User: What is the target?

Reply: It is a bacterial plasmid stabilisation system protein, or possibly one domain of it.

User: Here is its sequence: MYLVELMPKAIKDLKNIPKPQARKIVDKIQVLENGLTGNIKKLTNFSPEYRLRIGNYRVLFEIEDHTILIYRVLHRKTAYTQR

The starting binder is an antibody Fv: VH: EVQLVESGGGLVQPGGSLRLSCAASGFPMIIHQMNWVRQAPGKGLEWVGEILQFVGDYTTHYAESVKGRFTISRDDSKNSLYLQMNSLKTEDTAVYYCARYVAAERRGDAFAYSLYPWGQGTTVTVSS VL: DIVMTQTPLSLSVTPGQPASISCKSSQSLLDSDGLTQLNWVLQKPGQSPQRLIYEISNRASGVPDRFSGSGSGTDFTLKISRVEAEDVGVYYCMQLVSLITFGQGTKLEIK

Structure prediction before any mutation:
């Protein structure tokens, strides 16, 4: 079981996403509490290290101990141009 | 561990007001819809109302029995949920629980939902 | 509002025997995404309610496999294959398709 936290920039990212897609993204983030499921990859030479794929969006996160830290929620075409 | 703790219950006269609080820990309340549920002495569970998360524009809905008298609010920066109860009636006497609406499991493009966790409850007694 | 009707409202069972609880809804609990949002909740004596089963038949974490749920549409059943002393309490069906509503509860007691 994981503690899930959202960083302020991830909250701002979600506010700019169309509601139907944002609702699905937040539900999928909720499910992470129960384990690392879904389309998750560990990224080489990238920070944050992990990405969860949800359609055209990427949830960028780190895992510290049993805490999942959600840093960004970005469209796929901008997800890897910054951190 | 995910946890909810209610507080603010007490004895109040009919027509009075009371404000309940629910403190959340172990999860980011901001992405969750939250609920109040009550249980009168010796009776079953009765849904009181809900407040949606920020992507649901914090929209509220209420049971008809409390509409116009009760107000649900939240402060996500404090991981806290509130129930303002006005114009209280004896039939509002109950244990009040907060409960988190959660996507428990993904099923393709859909989600199975539940209420988890529940708080331990706080008792409101409305009596002359 | 969706009305949820449970039968029986009270059930007294000898330890080791099965128990069955019916829940009927006034309308279909199938949501627009094709899932049936029917839950079962247990309230043990002196405790707050706890999640038991979600989406008809899925046991929450820590729920013993002697609990099973079934049904579709408007007709649902909770079964306990062999009742144990720890199973005493009140069982509620709950729908999450619209504004949440509960059944009246079924009190399970040991004979």

Where do they meet?

Reply: The site covers a helical region of the target and a neighbouring strand. It has a hydrophobic patch, including Leu6, Ile11, Leu14 and Val26, alongside polar and charged residues such as Lys19, Asp27, Lys28, Gln30 and Glu33. All structures and binding effects here are computed, not measured. Numbering runs sequentially along each chain and follows no antibody scheme.

User: Is it true that heavy Gln53Asn would leave binding unaffected?

Reply: No, binding is predicted to rise. This CDR-H2 residue only grazes target Val26 in either form, so its own contacts do not explain the gain. Elsewhere, heavy Phe54 reaches target Leu6 and heavy Glu105 forms a salt bridge with target Lys28, while heavy Pro28, Ile31 and Ala104 give up some contact. The shorter amide may let the loops settle differently. This variant becomes the best design so far.

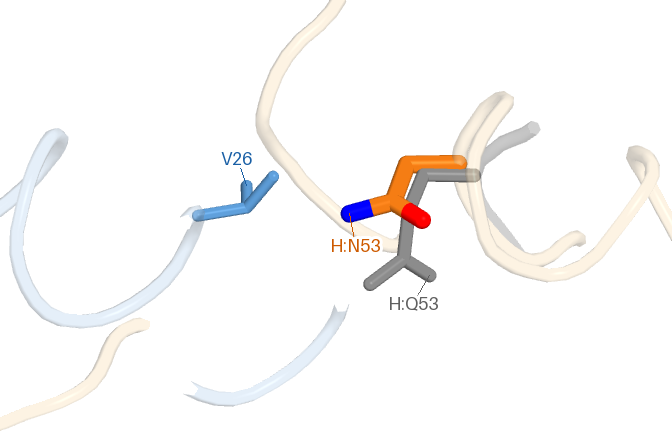
Heavy Gln53Asn beside target Val26, with the old side chain in gray, the new one in orange and the target in blue. Here and below, any dashes link polar atoms that lie close in one sampled model; the text follows the consensus of the predictions, so the two can differ.

User: Does heavy Val55Tyr cost us anything in binding?

Reply: Yes, predicted binding falls. Both side chains rest against target Ala22, Arg23 and Val26, but with tyrosine, heavy Phe54 leaves target Leu6 and heavy Phe111 leaves target Lys24, although heavy Pro28 regains Leu6. The ring may be too bulky to fit against this helix without shifting the loops. Valine stays.

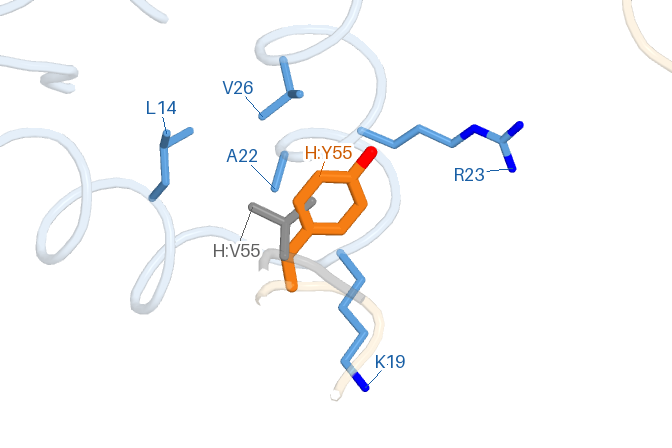
Heavy Val55Tyr with target Ala22, Arg23 and Val26.

User: Can I order light Asp33Tyr without worrying about losing binding?

Reply: Yes, binding is expected to hold steady. The aspartate in CDR-L1 forms a salt bridge with target Lys24, whereas tyrosine finds no lasting partner. Heavy Ala104 and Arg106 gain contacts as heavy Phe54 and Val55 lose some, so the changes may offset each other. With no net benefit, aspartate stays.

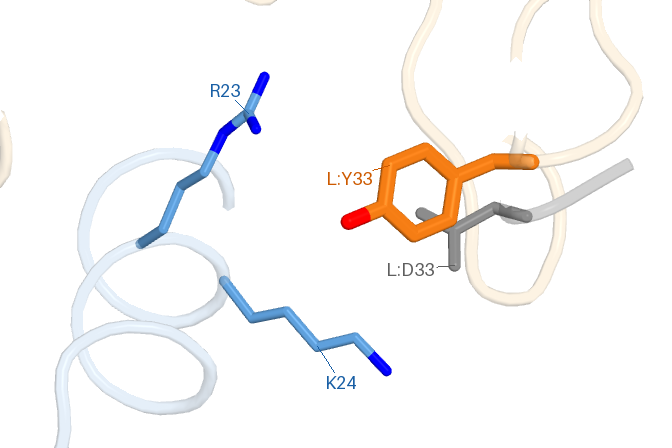
Light Asp33Tyr with target Arg23 and Lys24.

User: Would heavy Ala110Ser be preferred over the best design so far?

Reply: No, neither is predicted to bind better. This CDR-H3 position makes no persistent contact with the target as alanine or serine, so the added hydroxyl seems to have nothing there to bond with. Alanine is kept.

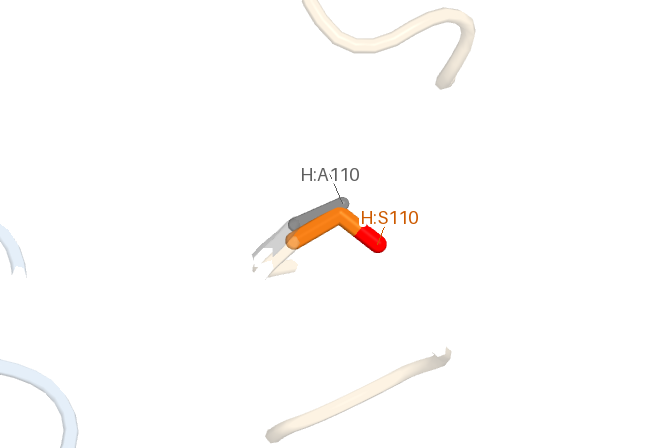
Heavy Ala110Ser, with no target residue near enough to be drawn.

User: What would you anticipate from heavy Tyr113Arg?

Reply: Essentially no change in modelled binding. The tyrosine in CDR-H3 hydrogen-bonds to target Asp27, and arginine replaces that bond with a salt bridge. Either seems to satisfy the carboxylate, perhaps because the cost of taking a charge out of water offsets its extra attraction. Tyrosine remains.

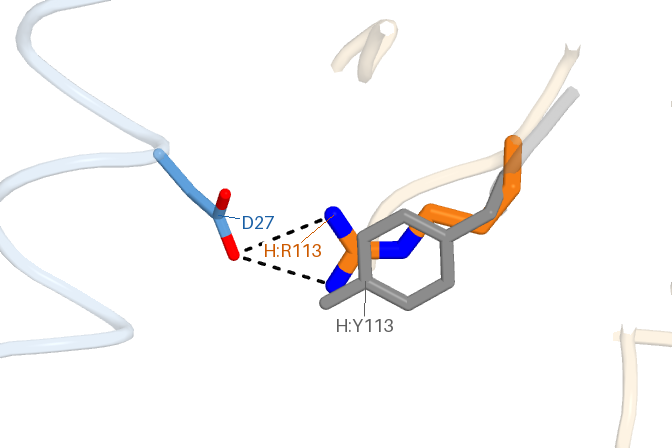
Heavy Tyr113Arg with target Asp27.

User: How does light Asp33Ser compare in affinity with the best design so far?

Reply: Their predicted affinities match closely. Serine gives up the salt bridge to target Lys24, and heavy Asp109 and Phe111 also lose touch with that lysine. Since both serine and tyrosine are tolerated, the bridge probably contributes little. The substitution is not carried forward.

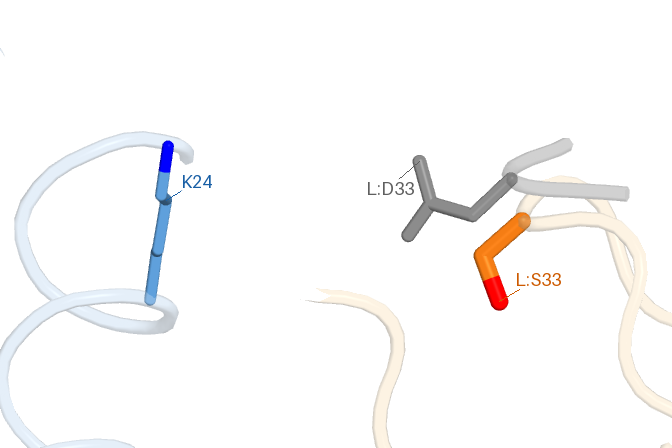
Light Asp33Ser with target Lys24.

User: Is it true that heavy Asp109Leu would make no difference to binding?

Reply: No, computed binding improves. The aspartate in CDR-H3 lies against target Lys24 and makes a backbone hydrogen bond with it. Leucine keeps that bond and packs against target Ile54 instead. A hydrophobic contact appears to be worth more here than a negative charge near the lysine. Leucine joins heavy Asn53 in the best design so far.

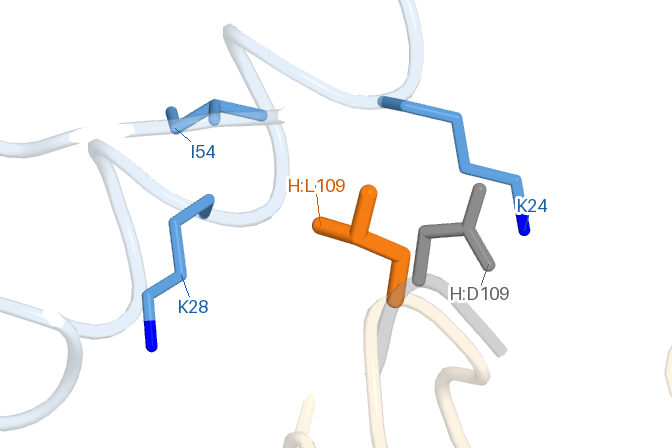
Heavy Asp109Leu with target Lys24, Lys28 and Ile54.

User: Does heavy His32Phe cost any binding?

Reply: No, it is predicted to gain binding. Both rings sit against target Gln30, and with phenylalanine the neighbouring heavy Ile31 picks up a backbone hydrogen bond to that glutamine. The less polar ring may seat CDR-H1 more favorably on the helix. This substitution is also added to the best design so far.

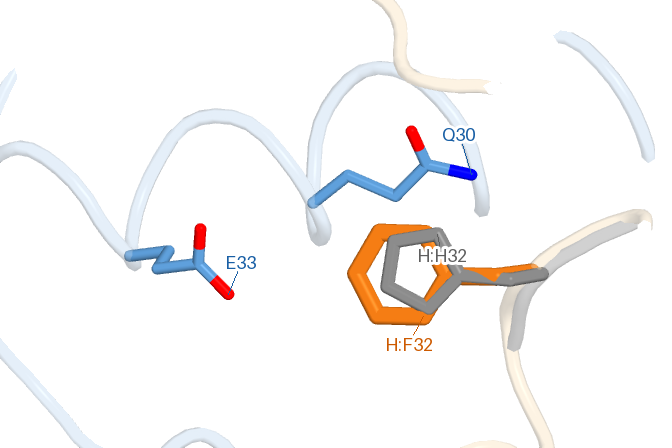
Heavy His32Phe with target Gln30 and Glu33.

User: Can I order heavy Asp57Glu without risking binding?

Reply: Yes, predicted binding holds. This CDR-H2 residue keeps its salt bridge with target Lys19, and the longer glutamate also lies along the lysine, while heavy Val55 slips away from target Val26. Either acid appears to serve, so aspartate stays.

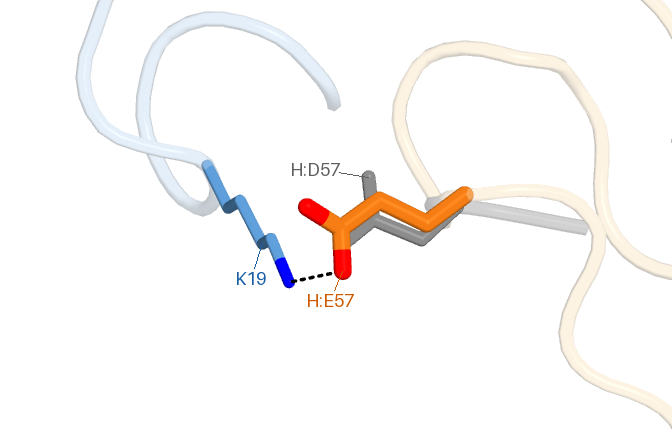
Heavy Asp57Glu with target Lys19.

User: Would the heavy Phe54Tyr variant be preferred for engaging the target?

Reply: No, the best design so far is predicted to bind better. Phenylalanine reaches from CDR-H2 to target Leu6, Ile11, Leu14 and Lys15. Tyrosine keeps Leu14 and Lys15 and adds a backbone hydrogen bond to target Lys19, but loses Leu6 and Ile11, and the CDR-H1 contacts rearrange. The hydroxyl probably suits this hydrophobic patch poorly and displaces the ring. Phenylalanine is retained.

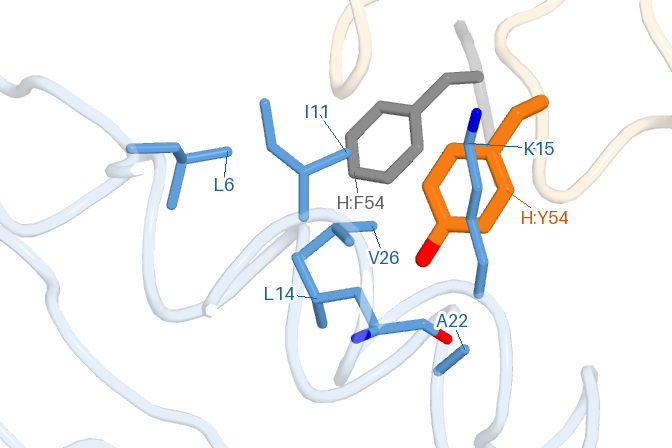
Heavy Phe54Tyr with target Leu6, Ile11, Leu14 and Lys15.

User: What outcome would you expect from heavy Ile31Asn?

Reply: A large decline in predicted binding. The isoleucine in CDR-H1 nestles among target Leu6, Val26 and Gln30. Asparagine keeps the backbone hydrogen bond to Gln30 and adds a bond to the backbone of target Val4, but all that packing disappears. A polar bond seems a poor replacement for covering this hydrophobic surface, and isoleucine stays.

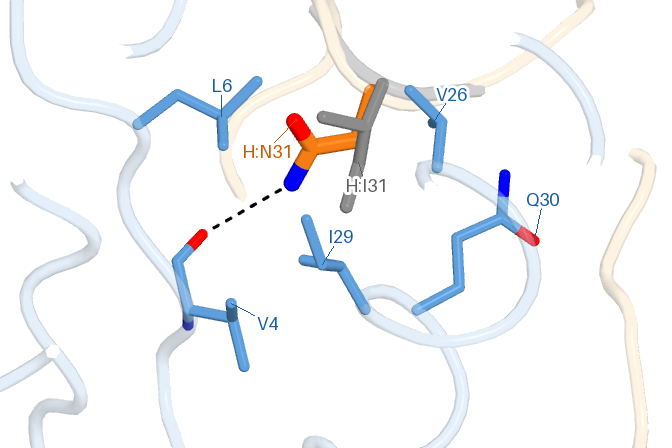
Heavy Ile31Asn with target Val4, Leu6, Val26 and Gln30.

User: I would like to know how heavy Asp57Lys compares with the best design so far.

Reply: It falls short in computed affinity. The salt bridge to target Lys19 is gone, and the new lysine makes no stable contact. Together with the tolerance for glutamate, this suggests that negative charge matters here, though the lost attraction cannot be separated from possible repulsion between the lysines. Aspartate is kept.

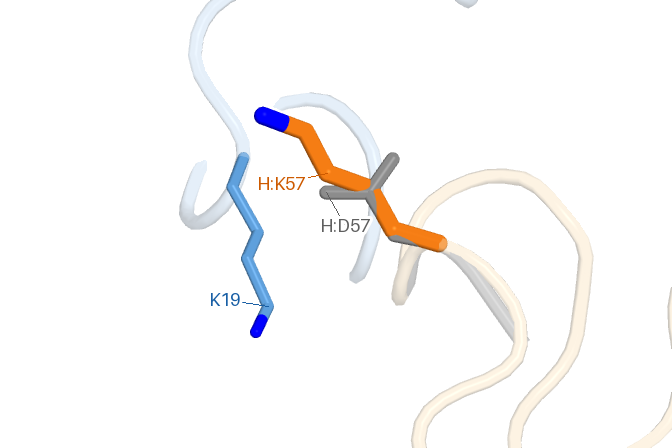
Heavy Asp57Lys with target Lys19.

User: Is it true that heavy Ile30Thr would leave binding as it is?

Reply: Yes, it is essentially unaffected in the prediction. Isoleucine leans on target Ile11, which the smaller threonine only brushes. Meanwhile, heavy Val55 trades its contact with target Val26 for a backbone hydrogen bond to target Lys19. The packing at heavy position 30 looks dispensable, but threonine offers no advantage and is not adopted.

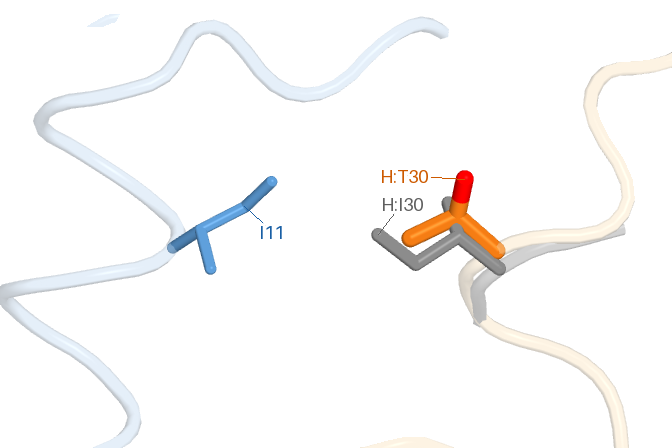
Heavy Ile30Thr with target Ile11.

User: Does heavy Pro28Ser cost us anything?

Reply: No, modelled binding holds. Proline lies along the target strand at Leu3, Val4 and Glu5, and serine only skims those residues. This part of CDR-H1 apparently adds little, even though it is in direct contact. Proline stays.

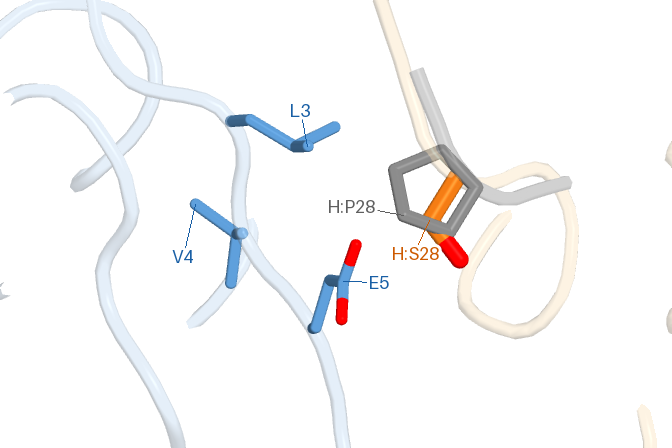
Heavy Pro28Ser with target Leu3, Val4 and Glu5.

User: Can I order heavy Ile31Tyr and count on keeping binding?

Reply: No, binding is predicted to drop sharply. Tyrosine still touches target Leu6, Val26 and Gln30, extends to Val4 and Ile29, and hydrogen-bonds to the backbone of Val4 and Leu6. However, the backbone bond to Gln30 is lost, and heavy Pro28 leaves target Glu5. The contacts alone do not explain so large a fall. Given the asparagine result, the position may need isoleucine's shape as well as its nonpolar character. Isoleucine remains.

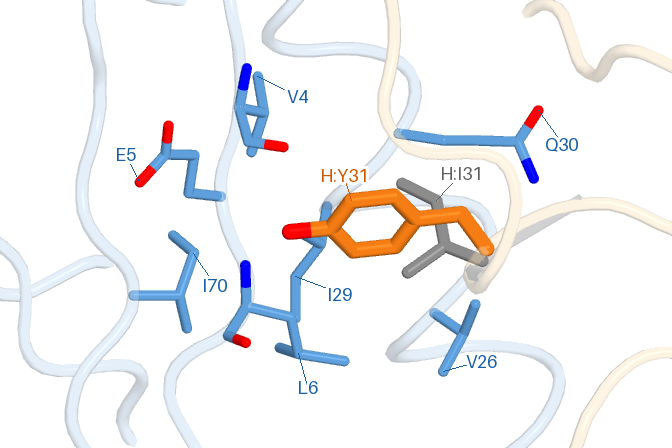
Heavy Ile31Tyr with target Val4, Leu6, Val26, Ile29 and Gln30.

User: Would heavy Gly26Ser be preferred over the best design so far?

Reply: No, they are expected to bind about equally. Glycine and serine both make only glancing contact with target Leu3, so this end of CDR-H1 seems too peripheral for a small side chain to matter. Glycine stays.

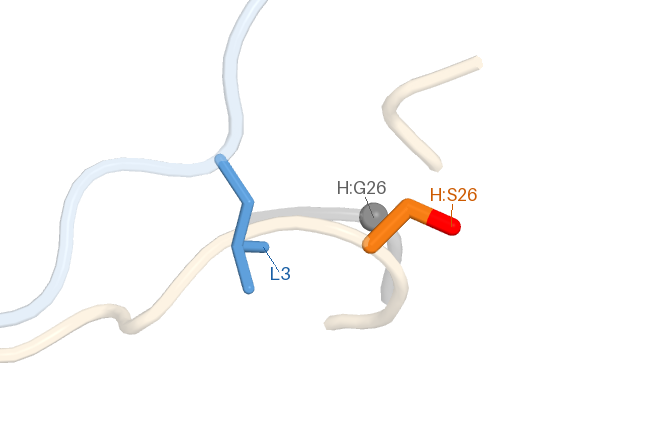
Heavy Gly26Ser with target Leu3.

User: Which design ranks highest overall?

Reply: It is the variant with heavy Gln53Asn + Asp109Leu + His32Phe. It is predicted to bind far better than the starting design, and its interface is modelled with confidence.

Its sequence is: VH: EVQLVESGGGLVQPGGSLRLSCAASGFPMIIFQMNWVRQAPGKGLEWVGEILNFVGDYTTHYAESVKGRFTISRDDSKNSLYLQMNSLKTEDTAVYYCARYVAAERRGLAFAYSLYPWGQGTTVTVSS VL: DIVMTQTPLSLSVTPGQPASISCKSSQSLLDSDGLTQLNWVLQKPGQSPQRLIYEISNRASGVPDRFSGSGSGTDFTLKISRVEAEDVGVYYCMQLVSLITFGQGTKLEIK

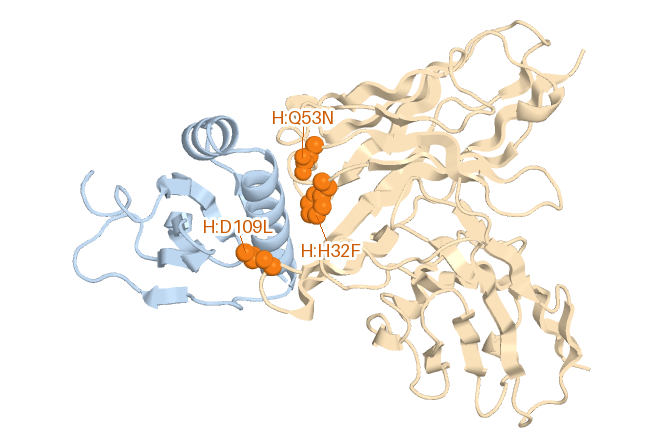
The whole final complex, with the target in pale blue, the binder in pale orange and the side chains of heavy Gln53Asn + Asp109Leu + His32Phe as orange spheres.

User: What does this target want from a binder?

Reply: The predictions favor closely fitting nonpolar side chains on its hydrophobic patch. Heavy Ile31, against target Leu6, Val26 and Gln30, is the most sensitive position tested. Heavy Phe54 covers target Leu6, Ile11 and Leu14, and the compact heavy Val55 fits against target Ala22 and Val26. Around them, the predictions favor heavy Phe32 on target Gln30, heavy Leu109 on target Ile54, the shorter amide of heavy Asn53, and an acid at heavy position 57 facing target Lys19.

Target Asp27 accepts either tyrosine or arginine at heavy position 113. Heavy positions 26, 28, 30 and 110 and light position 33 also tolerate the substitutions tried. Heavy Arg100 and Glu105 form salt bridges with target Glu33 and Lys28, and heavy Ala103 and Phe111 lie against the helix, but no variant tests their importance.

To preserve predicted binding, avoid asparagine or tyrosine at heavy position 31, tyrosine at heavy 54 or 55, and a positive charge at heavy 57. On the hydrophobic patch, the predictions favor a snug nonpolar fit over added bulk or extra hydrogen bonds.